# Editing a minibinder against a tapeworm LIM domain protein

The target is a four and a half LIM domains-containing protein from Eucestoda, the tapeworms, and the sequence used here may be only part of it.

Target sequence: MVEKCAKCHGDITGQVVIALGQKWHNECFVCLGCRTPLQGKSFFNKDGSVYCIECRKEKFDPTCAKCFKKIDPTIKYSVYQDKTYHRDCFTCAQCRLPLDGKRFVSKDGQFVCAHH

Starting binder, 80 residues: GPPLPWYDVIIERIDDKGKVPEDEYSMPEKEMKEFVDALVERNDLVPVPMPESDDDDYGFPFAFESDKNGIRVYVRRIKQ

Modelled complex:
Amino acid sequence: MVEKCAKCHGDITGQVVIALGQKWHNECFVCLGCRTPLQGKSFFNKDGSVYCIECRKEKFDPTCAKCFKKIDPTIKYSVYQDKTYHRDCFTCAQCRLPLDGKRFVSKDGQFVCAHH
Amino acid sequence: GPPLPWYDVIIERIDDKGKVPEDEYSMPEKEMKEFVDALVERNDLVPVPMPESDDDDYGFPFAFESDKNGIRVYVRRIKQ
Repeated sequence: MVEKCAKCHGDITGQVVIALGQKWHNECFVCLGCRTPLQGKSFFNKDGSVYCIECRKEKFDPTCAKCFKKIDPTIKYSVYQDKTYHRDCFTCAQCRLPLDGKRFVSKDGQFVCAHH
Repeated sequence: GPPLPWYDVIIERIDDKGKVPEDEYSMPEKEMKEFVDALVERNDLVPVPMPESDDDDYGFPFAFESDKNGIRVYVRRIKQ
């Protein structure tokens, strides 16, 4: 029996990439964003679409409102007033402790724990 | 050299509208261990005992969760 590629539906006669419970040509199992081959590399699967780590970050990750860099959404991050922040970027301007779950005030674009 | 073990890492998040679609990552063992250790530390996850898998495509699954943070992580070894 000849295996069928999950992307192009053609016969696979050489090496087979096994991913997502399916079989693929090496040249068909590529990042949807940049077409880099994904065999042997870490990748993200979103609803059947595969991406390399860099394209996932560029296309889907939120942007931190403090440092303006992308946030890995698989790690805990903070949301305040429809803006997203790295956990380490959502901190008190005076004591630098995290503000998640704490009372704070906003003044002149900075956040300060209520104890100050 | 010898083939390295490969893993799926599946992350579920629960928002105010219920469980969101799963995010699925695939990675080799060294990267999986580093990724999962970071997830556990950053999200205050605790291990959840899982029974032996009866899925021939996967090894023993294991899981971590934080009910407080609405996150669950499944790790499955891919056989072959």

The site has two main patches. The target strand from Phe43 to Asn45 pairs with the binder's second strand, while the target loop from Pro73 to Lys76 meets the binder's first helix.

Everything said here about structures and binding comes from computational prediction, not measurement. Each round edits the binder and compares the result with the baseline, the best design so far.

## 1. What happens when polar contacts change in both patches?

The edits are p.Asp23Glu, p.Glu24Leu, p.Ser26Asp and p.Asn43Lys. On the pairing strand, Asp23 forms a salt bridge with target Lys46, Glu24 hydrogen-bonds to target Asn45, and Ser26 pairs with target Phe43. In the helix, Asn43 bonds to the backbone of target Thr74 and Lys76.

The set is predicted to impair binding and is dropped. The variant cannot be placed reliably, so reasons are tentative, but leucine cannot reproduce Glu24's side-chain hydrogen bond.

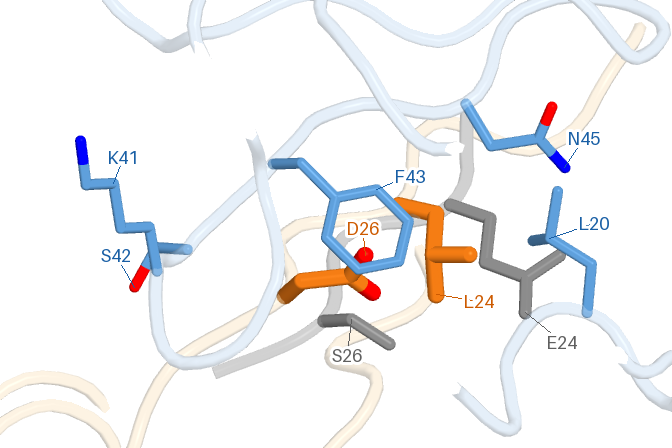
Edits p.Ser26Asp and p.Glu24Leu near target Phe43 and Asn45, with the variant overlaid on the earlier pose; old side chains are gray, new ones orange and target residues blue. In every panel, a dashed line is a polar contact in that particular model; the text follows the consensus of the predictions, so the two can differ.

## 2. How do smaller side chains fare around the target loop?

This round combines p.Arg13Ala, p.Glu24Leu, p.Tyr25His and p.Leu39Ala. Arg13, on the first strand, bonds to target Pro73's backbone, and Glu24 to target Asn45. Tyr25 rests against target Phe44 and Thr74, the latter also touched by helix residue Leu39.

Predicted affinity decreases, and the starting design stays. No dependable binding mode emerges; trimming several side chains together may leave the loop poorly supported.

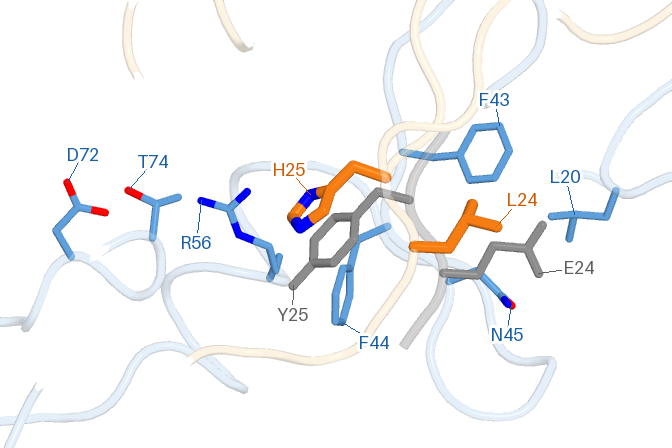
Edits p.Tyr25His and p.Glu24Leu, with target Phe44, Asn45 and Thr74.

## 3. What does an aromatic ring do on the pairing strand?

The edits are p.Ser26Phe and p.Met27Lys. Ser26 touches target Phe43 and pairs with its backbone, while Met27 only grazes target Ser42.

Together they are predicted to improve binding, giving a new baseline. Phe26 keeps the pairing and extends its reach to target Leu20 and Asn45, while Lys27 brushes target Ser42 and Ile53. Covering more nonpolar surface is a plausible reason, though neither edit is tested alone.

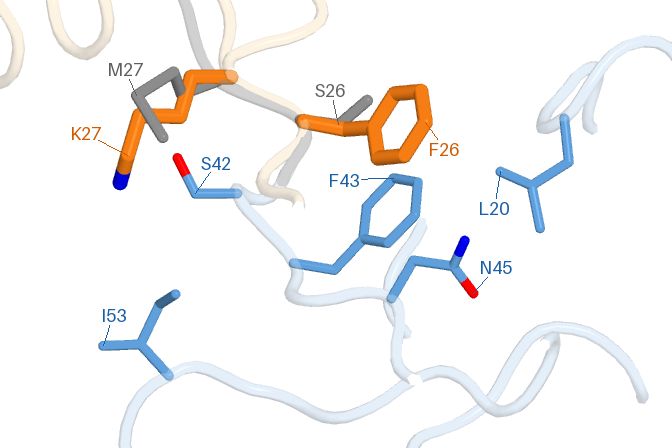
Edits p.Ser26Phe and p.Met27Lys, with target Leu20, Ser42, Phe43, Asn45 and Ile53.

## 4. Can arginine stand in for the strand's tyrosine?

Here p.Tyr25Arg comes with p.Glu24Asp and p.Leu39Ile. In this baseline, Tyr25 lies against target Phe44 and hydrogen-bonds to target Arg56. Glu24 bonds to target Asn45, and Leu39 touches target Thr74.

Predicted affinity decreases sharply, so the edits are discarded. The complex is too uncertain to read, but arginine would put a positive charge near target Arg56, and the shorter aspartate might miss target Asn45.

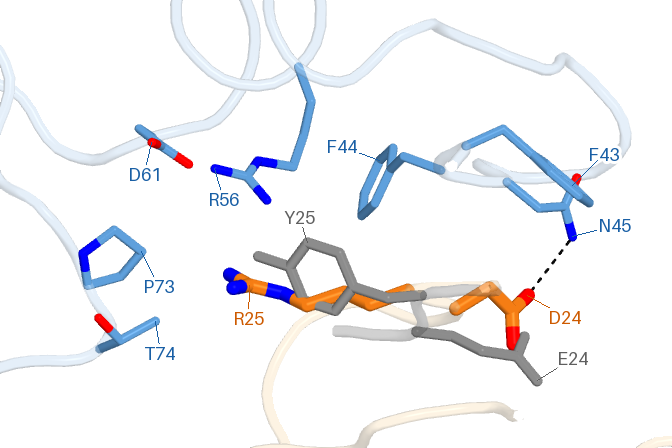
Edits p.Glu24Asp and p.Tyr25Arg, with target Phe44, Asn45 and Arg56.

## 5. What about a larger ring and new polar groups on the helix?

The round tries p.Phe26Trp, p.Arg42Glu and p.Asn43Ser. Phe26 covers target Leu20, Phe43 and Asn45. Arg42 forms a salt bridge with target Asp72, and Asn43 bonds to the target loop's backbone.

The trio is predicted to impair binding severely and is set aside. Its placement is unresolved. Tryptophan may be too bulky, glutamate could repel target Asp72, and serine may fall short of the loop.

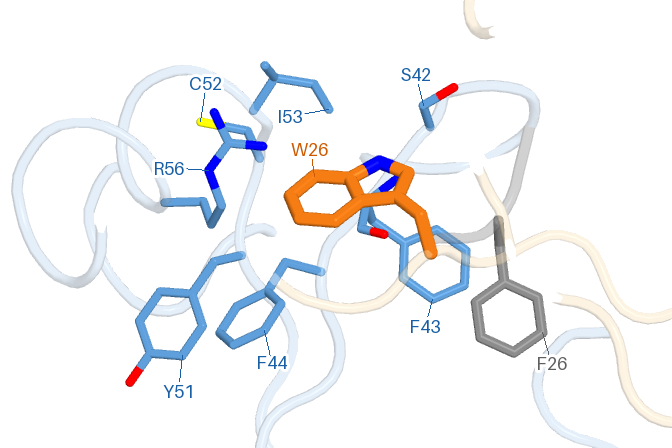
Edit p.Phe26Trp, with target Phe43, Phe44, Ile53 and Arg56.

## 6. What follows from shrinking a tryptophan and an arginine?

The edits are p.Trp6Met and p.Arg42Asn. Trp6, on the first strand, leans on target Gly40, Lys41 and Phe43. Arg42 touches target Ile75 alongside its salt bridge to target Asp72.

Predicted affinity increases substantially, and this becomes the baseline. Met6 makes only light contact, but Asn42 hydrogen-bonds to target Thr74 and its backbone. Binder Ala38 now reaches that threonine too, and binder Pro28 meets target Lys41. The smaller residues may let the binder sit closer, though their contributions cannot be separated.

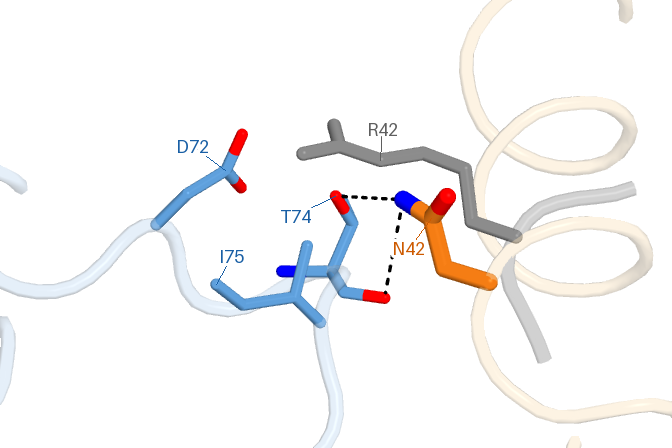
Edit p.Arg42Asn, with target Asp72, Thr74 and Ile75.

## 7. How does a tryptophan fare beside target Lys76?

This round pairs p.Asn69Trp with p.Lys27Thr. Asn69, in a loop, touches and hydrogen-bonds to target Lys76, while Lys27 rests on target Ser42.

The pair is predicted to impair binding and is not kept. Thr27 retains its contact, and Trp69 spreads across target Lys76, Arg87 and Asp100 without the hydrogen bond. Binder Ala38 loses touch with target Thr74 and Asn42 loses a bond to it, suggesting that the helix is disturbed.

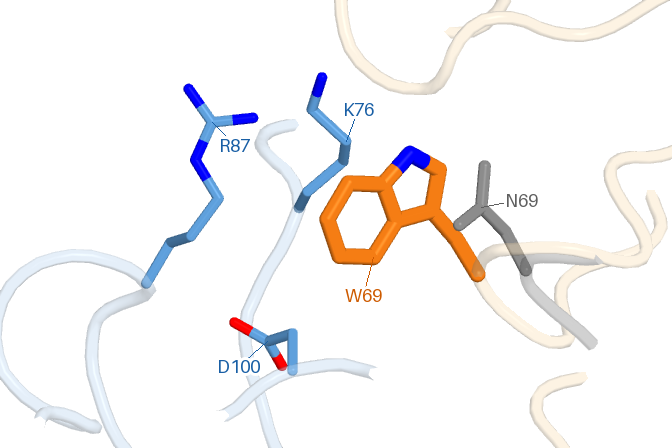
Edit p.Asn69Trp, with target Lys76, Arg87 and Asp100.

## 8. What happens when the first and second strands change together?

The edits are p.Met6Ile, p.Arg13Phe, p.Glu24Arg and p.Phe26Ile. Met6 skims target Lys41 and Phe43, and Arg13 bonds to target Pro73. Glu24 and Phe26 pair with target Asn45 and Phe43, respectively.

Predicted affinity decreases steeply, and the baseline stands. The binder shifts: Arg24 now pairs with target Phe43, Ile26 keeps only glancing contacts, and Ile6 has none that persist. Phe13 meets target Phe44, but binder Tyr25 leaves it. The slipped strand register probably costs more than the new packing returns.

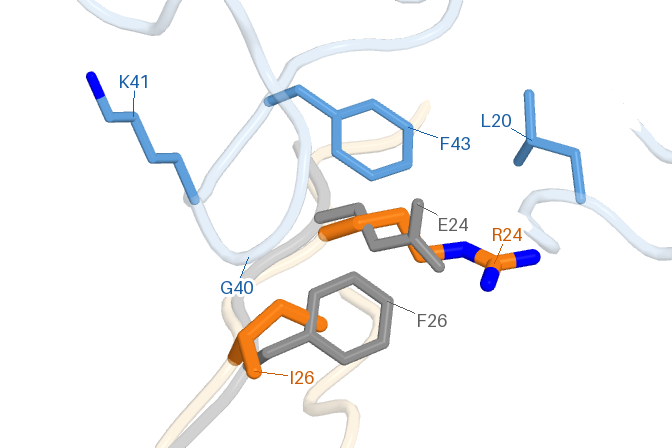
Edits p.Phe26Ile and p.Glu24Arg near target Leu20, Gly40, Lys41 and Phe43, with the old binder overlaid on the new pose.

## 9. What does reversing a loop charge do?

Here p.Lys17Glu joins p.Leu4Ile and p.Pro21Thr. Lys17 forms a salt bridge with target Asp82. Leu4, in a loop, and Pro21, on the second strand, have no lasting target contacts.

The edits are predicted to improve binding and are carried forward. Ile4 just reaches target Gly40, Glu17 and Thr21 hold no stable contact, and binder Asp16 approaches the like-charged target Asp100. These contacts do not explain the gain.

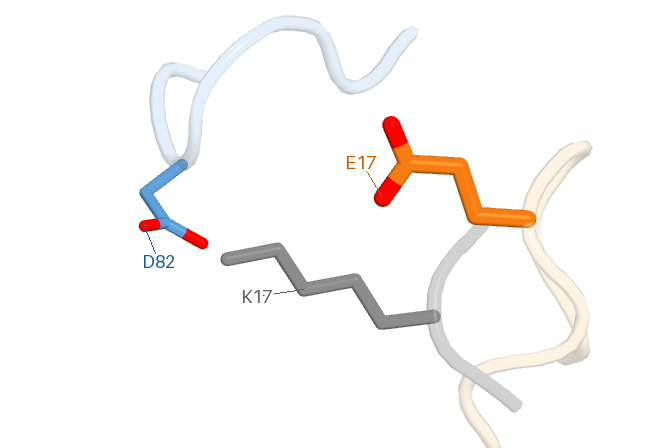
Edit p.Lys17Glu, with target Asp82.

## 10. Can a small polar residue replace Phe26?

The round tries p.Phe26Asn and p.Glu31Asp. Phe26 contacts target Leu20, Phe43 and Asn45, while helix residue Glu31 hydrogen-bonds to target Ser42.

Predicted affinity decreases, so neither is retained. Asp31 keeps its bond, and Asn26 still pairs with target Phe43 but gives up the flanking contacts. A polar amide may suit this greasy spot poorly, although the shorter acid could also be responsible.

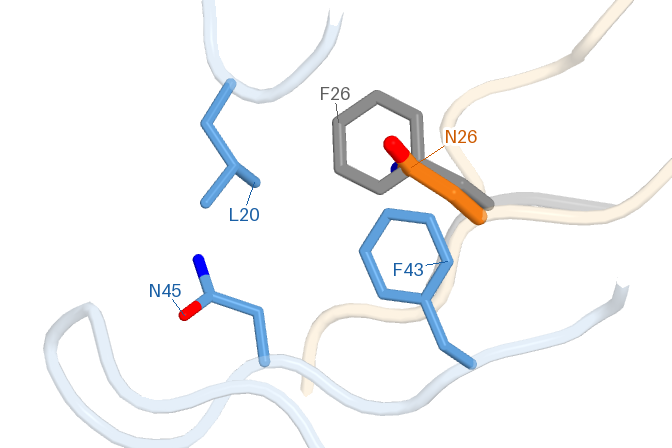
Edit p.Phe26Asn, with target Leu20, Phe43 and Asn45.

## 11. Do charged residues away from the interface matter?

The edits are p.Asp57Arg, in a loop, and p.Arg77Lys, on the fourth strand. Neither original residue consistently touches the target.

Predicted affinity is essentially unchanged, as is the baseline. Binder Arg13 gains a bond to target Tyr77, but the new side chains stay out of contact, which fits the neutral result.

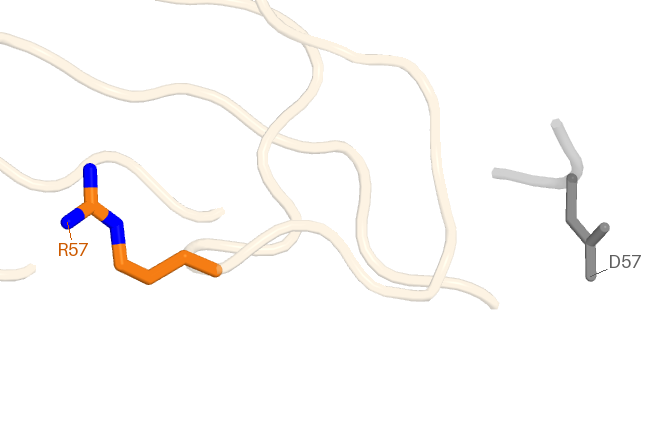
Edit p.Asp57Arg, with the old binder overlaid on the new pose and no target residue near enough to draw.

## 12. What if the strand loses a ring and the helix gains one?

This round combines p.Phe26Met and p.Leu39Tyr. Phe26 spans target Leu20, Phe43 and Asn45, and Leu39 sits against target Thr74.

Binding is predicted to stay about the same, and the edits are not adopted. Met26 keeps only target Phe43. Tyr39 adds target Pro73, while binder Phe35 loses target Thr74. Methionine's nonpolar character may suffice, or gains and losses may cancel.

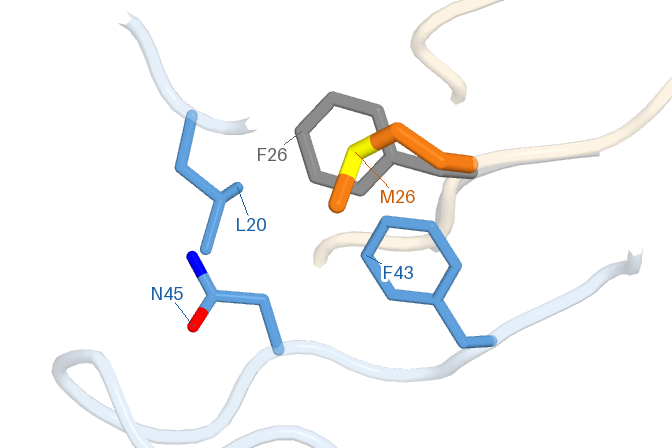
Edit p.Phe26Met, with target Leu20, Phe43 and Asn45.

## 13. Does the length of an acidic side chain matter?

The edits are p.Asp23Glu and p.Glu31Asp. Asp23 now touches target Phe44 and forms a salt bridge with target Arg56, and Glu31 bonds to target Ser42.

The swap is predicted to impair binding and is dropped. Both replacements keep those contacts, leaving the loss unexplained. Sharing p.Glu31Asp with round 10 casts suspicion on that edit without isolating it.

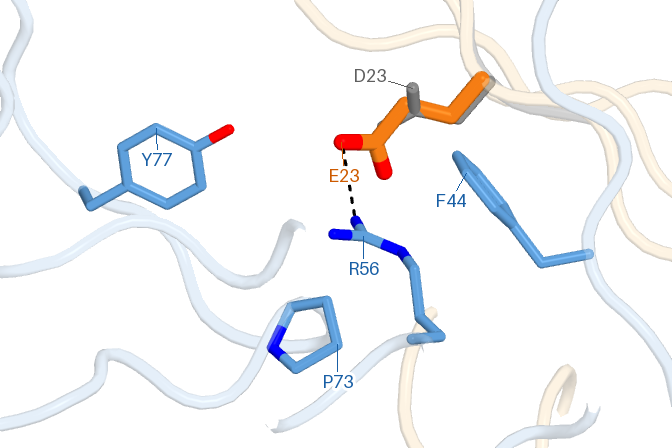
Edit p.Asp23Glu, with target Phe44 and Arg56.

## 14. What happens when proline replacements join the round 11 edits?

Here p.Pro3Ser, in a loop, and p.Pro61Lys, on the third strand, accompany p.Asp57Arg and p.Arg77Lys. None of the old residues has a persistent target contact.

Predicted affinity increases, and the whole set enters the baseline. Only Arg57 reaches the target, grazing Gly21, which explains little. Given round 11, the proline replacements probably matter, alone or in combination with the others, perhaps by relaxing the binder's backbone.

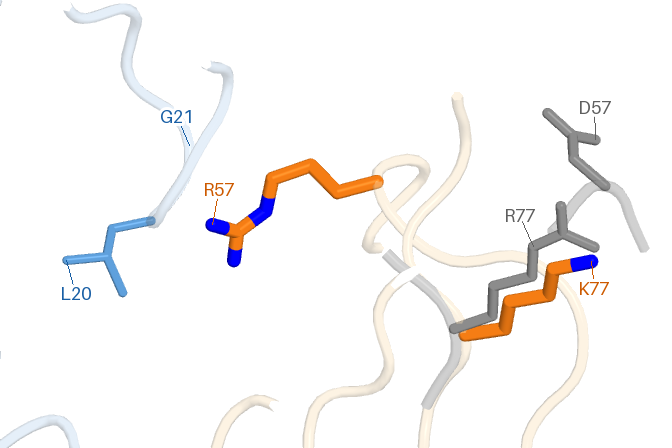
Edits p.Asp57Arg and p.Arg77Lys, with target Leu20 and Gly21 and the old binder overlaid on the new pose.

## 15. Can amides take over nonpolar contacts?

The round tries p.Pro28Gln and p.Leu39Asn. Pro28, just after the pairing strand, rests on target Ser42, and Leu39 on target Thr74.

They are predicted to impair binding greatly and are discarded. The binder docks differently, with Gln28 out of regular contact and Asn39 only skimming target Thr74. Proline's rigidity or leucine's packing may help hold the original orientation.

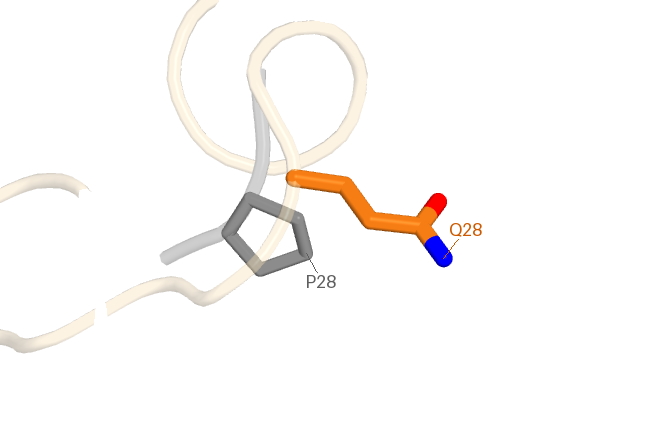
Edit p.Pro28Gln, with the old binder overlaid on the new pose and no target residue within drawing range.

## 16. How do changes to acids and rings combine?

The edits are p.Ile4Tyr, p.Asp15Glu, p.Glu17Asp and p.Tyr25His. Ile4 touches target Gly40. In this baseline, Asp15 and Glu17 contact target Val79, and Glu17 also bonds to the backbone of target Gln81 and Asp82. Tyr25 meets target Phe44, Ile53 and Arg56.

Predicted affinity decreases markedly, and the baseline holds. Tyr4 keeps its contact, but Glu15 and Asp17 disengage. His25 loses target Ile53 and the hydrogen bond to target Arg56, whose salt bridge with binder Asp23 also disappears. Weakening both regions likely accounts for the drop.

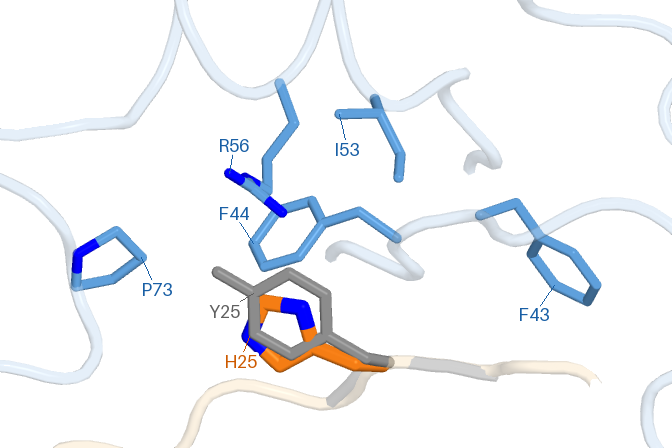
Edit p.Tyr25His, with target Phe44, Ile53 and Arg56.

## 17. What does a more hydrophobic loop do alongside strand edits?

This round combines p.Asp16Ile, p.Glu17Tyr, p.Glu24Asp and p.Phe26Lys. Asp16 and Glu17 bond to the target backbone between Val79 and Asp82, despite nearby negative charges. Glu24 and Phe26 pair with target Asn45 and Phe43.

The combination is predicted to impair binding heavily and is dropped. No trustworthy arrangement results. Removing the loop's acids may sacrifice hydrogen bonds, while lysine brings charge to a nonpolar spot.

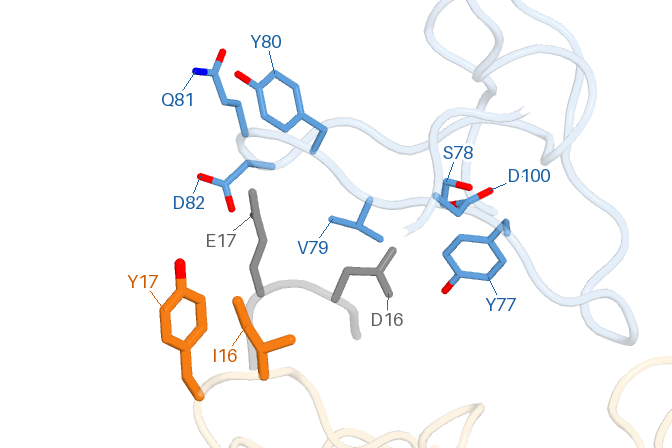
Edits p.Glu17Tyr and p.Asp16Ile near target Val79, Gln81, Asp82 and Asp100, with the variant overlaid on the earlier pose.

## 18. How do uncharged residues fare around target Ser42?

The edits are p.Lys27Tyr and p.Glu31Met. Lys27 lies against target Ser42, and Glu31 hydrogen-bonds to it.

Predicted affinity decreases, and neither is kept. Met31 touches the serine without bonding. Tyr27 reaches target Ile53 and bonds to target Arg56, but binder Tyr25 loses the isoleucine and binder Asp23 switches to target Lys46. The new ring may simply compete with its neighbors.

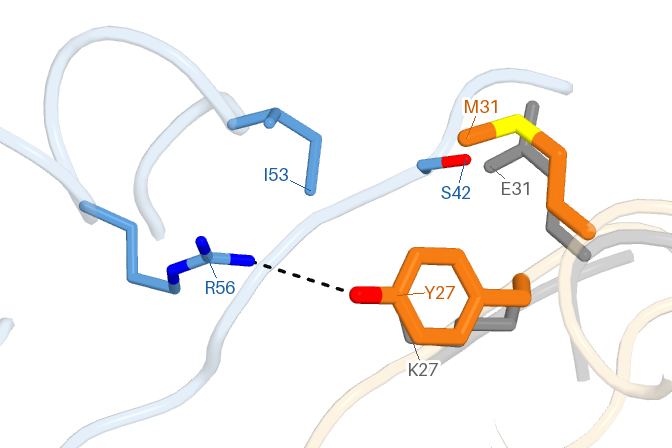
Edits p.Lys27Tyr and p.Glu31Met, with target Ser42, Ile53 and Arg56.

## 19. What happens when hydrogen-bonding side chains are exchanged?

The round tries p.Tyr25Leu, p.Glu31Asn and p.Asn42Ile. The old residues hydrogen-bond to target Arg56, Ser42 and Thr74, respectively.

Predicted affinity decreases dramatically, leaving the baseline in place. The model settles on no convincing complex. Leucine and isoleucine side chains cannot hydrogen-bond, so both patches may loosen at once.

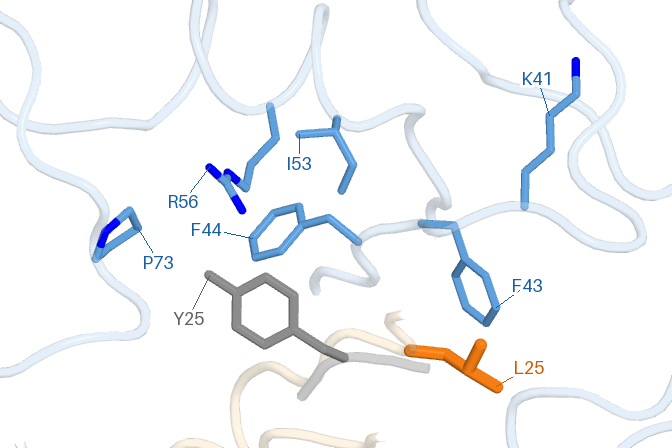
Edit p.Tyr25Leu, with target Phe44, Ile53 and Arg56.

## What the target wants from a binder

The best design comes from round 14 and also carries the edits from rounds 3, 6 and 9. Its interface is modelled with confidence, and its predicted affinity is far above the starting design's.

Final binder: GPSIPMYDVIIERIDDEGKVTEDEYFKPEKEMKEFVDALVENNDLVPVPMPESDDDRYGFKFAFESDKNGIRVYVRKIKQ

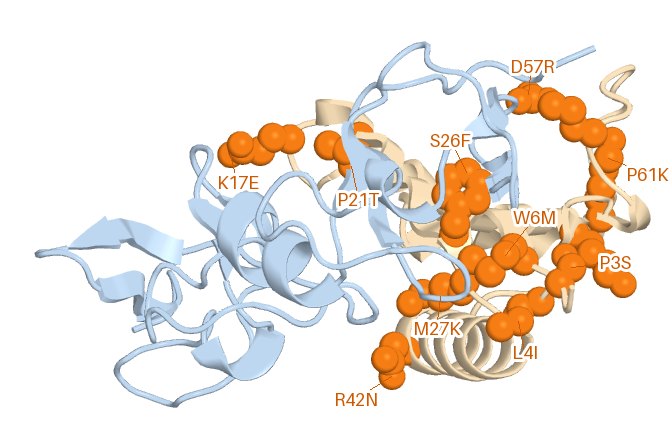
The final complex, with the target pale blue, the binder pale orange and side chains that differ from the start as orange spheres.

The predictions favor a binder strand paired in register with target Phe43 and Asn45. Along it, they favor Asp23 facing target Arg56, Glu24 bonding to target Asn45, and Tyr25 combining ring packing with a hydrogen bond. Position 26 suits phenylalanine, with methionine apparently tolerated.

Around target Thr74, they favor nonpolar binder residues at 35, 38 and 39 and compact amides at 42 and 43. Binder Pro28 and Glu31 engage target Ser42, Asn69 bonds to target Lys76, and Asp16 and Glu17 bond to the target backbone from Val79 to Asp82.

Because edits always come in groups, individual preferences remain inferences. Still, the predictions argue against replacing Glu24, Tyr25 or Glu31, putting polar or charged residues at 26, and adding bulky rings at the expense of established hydrogen bonds.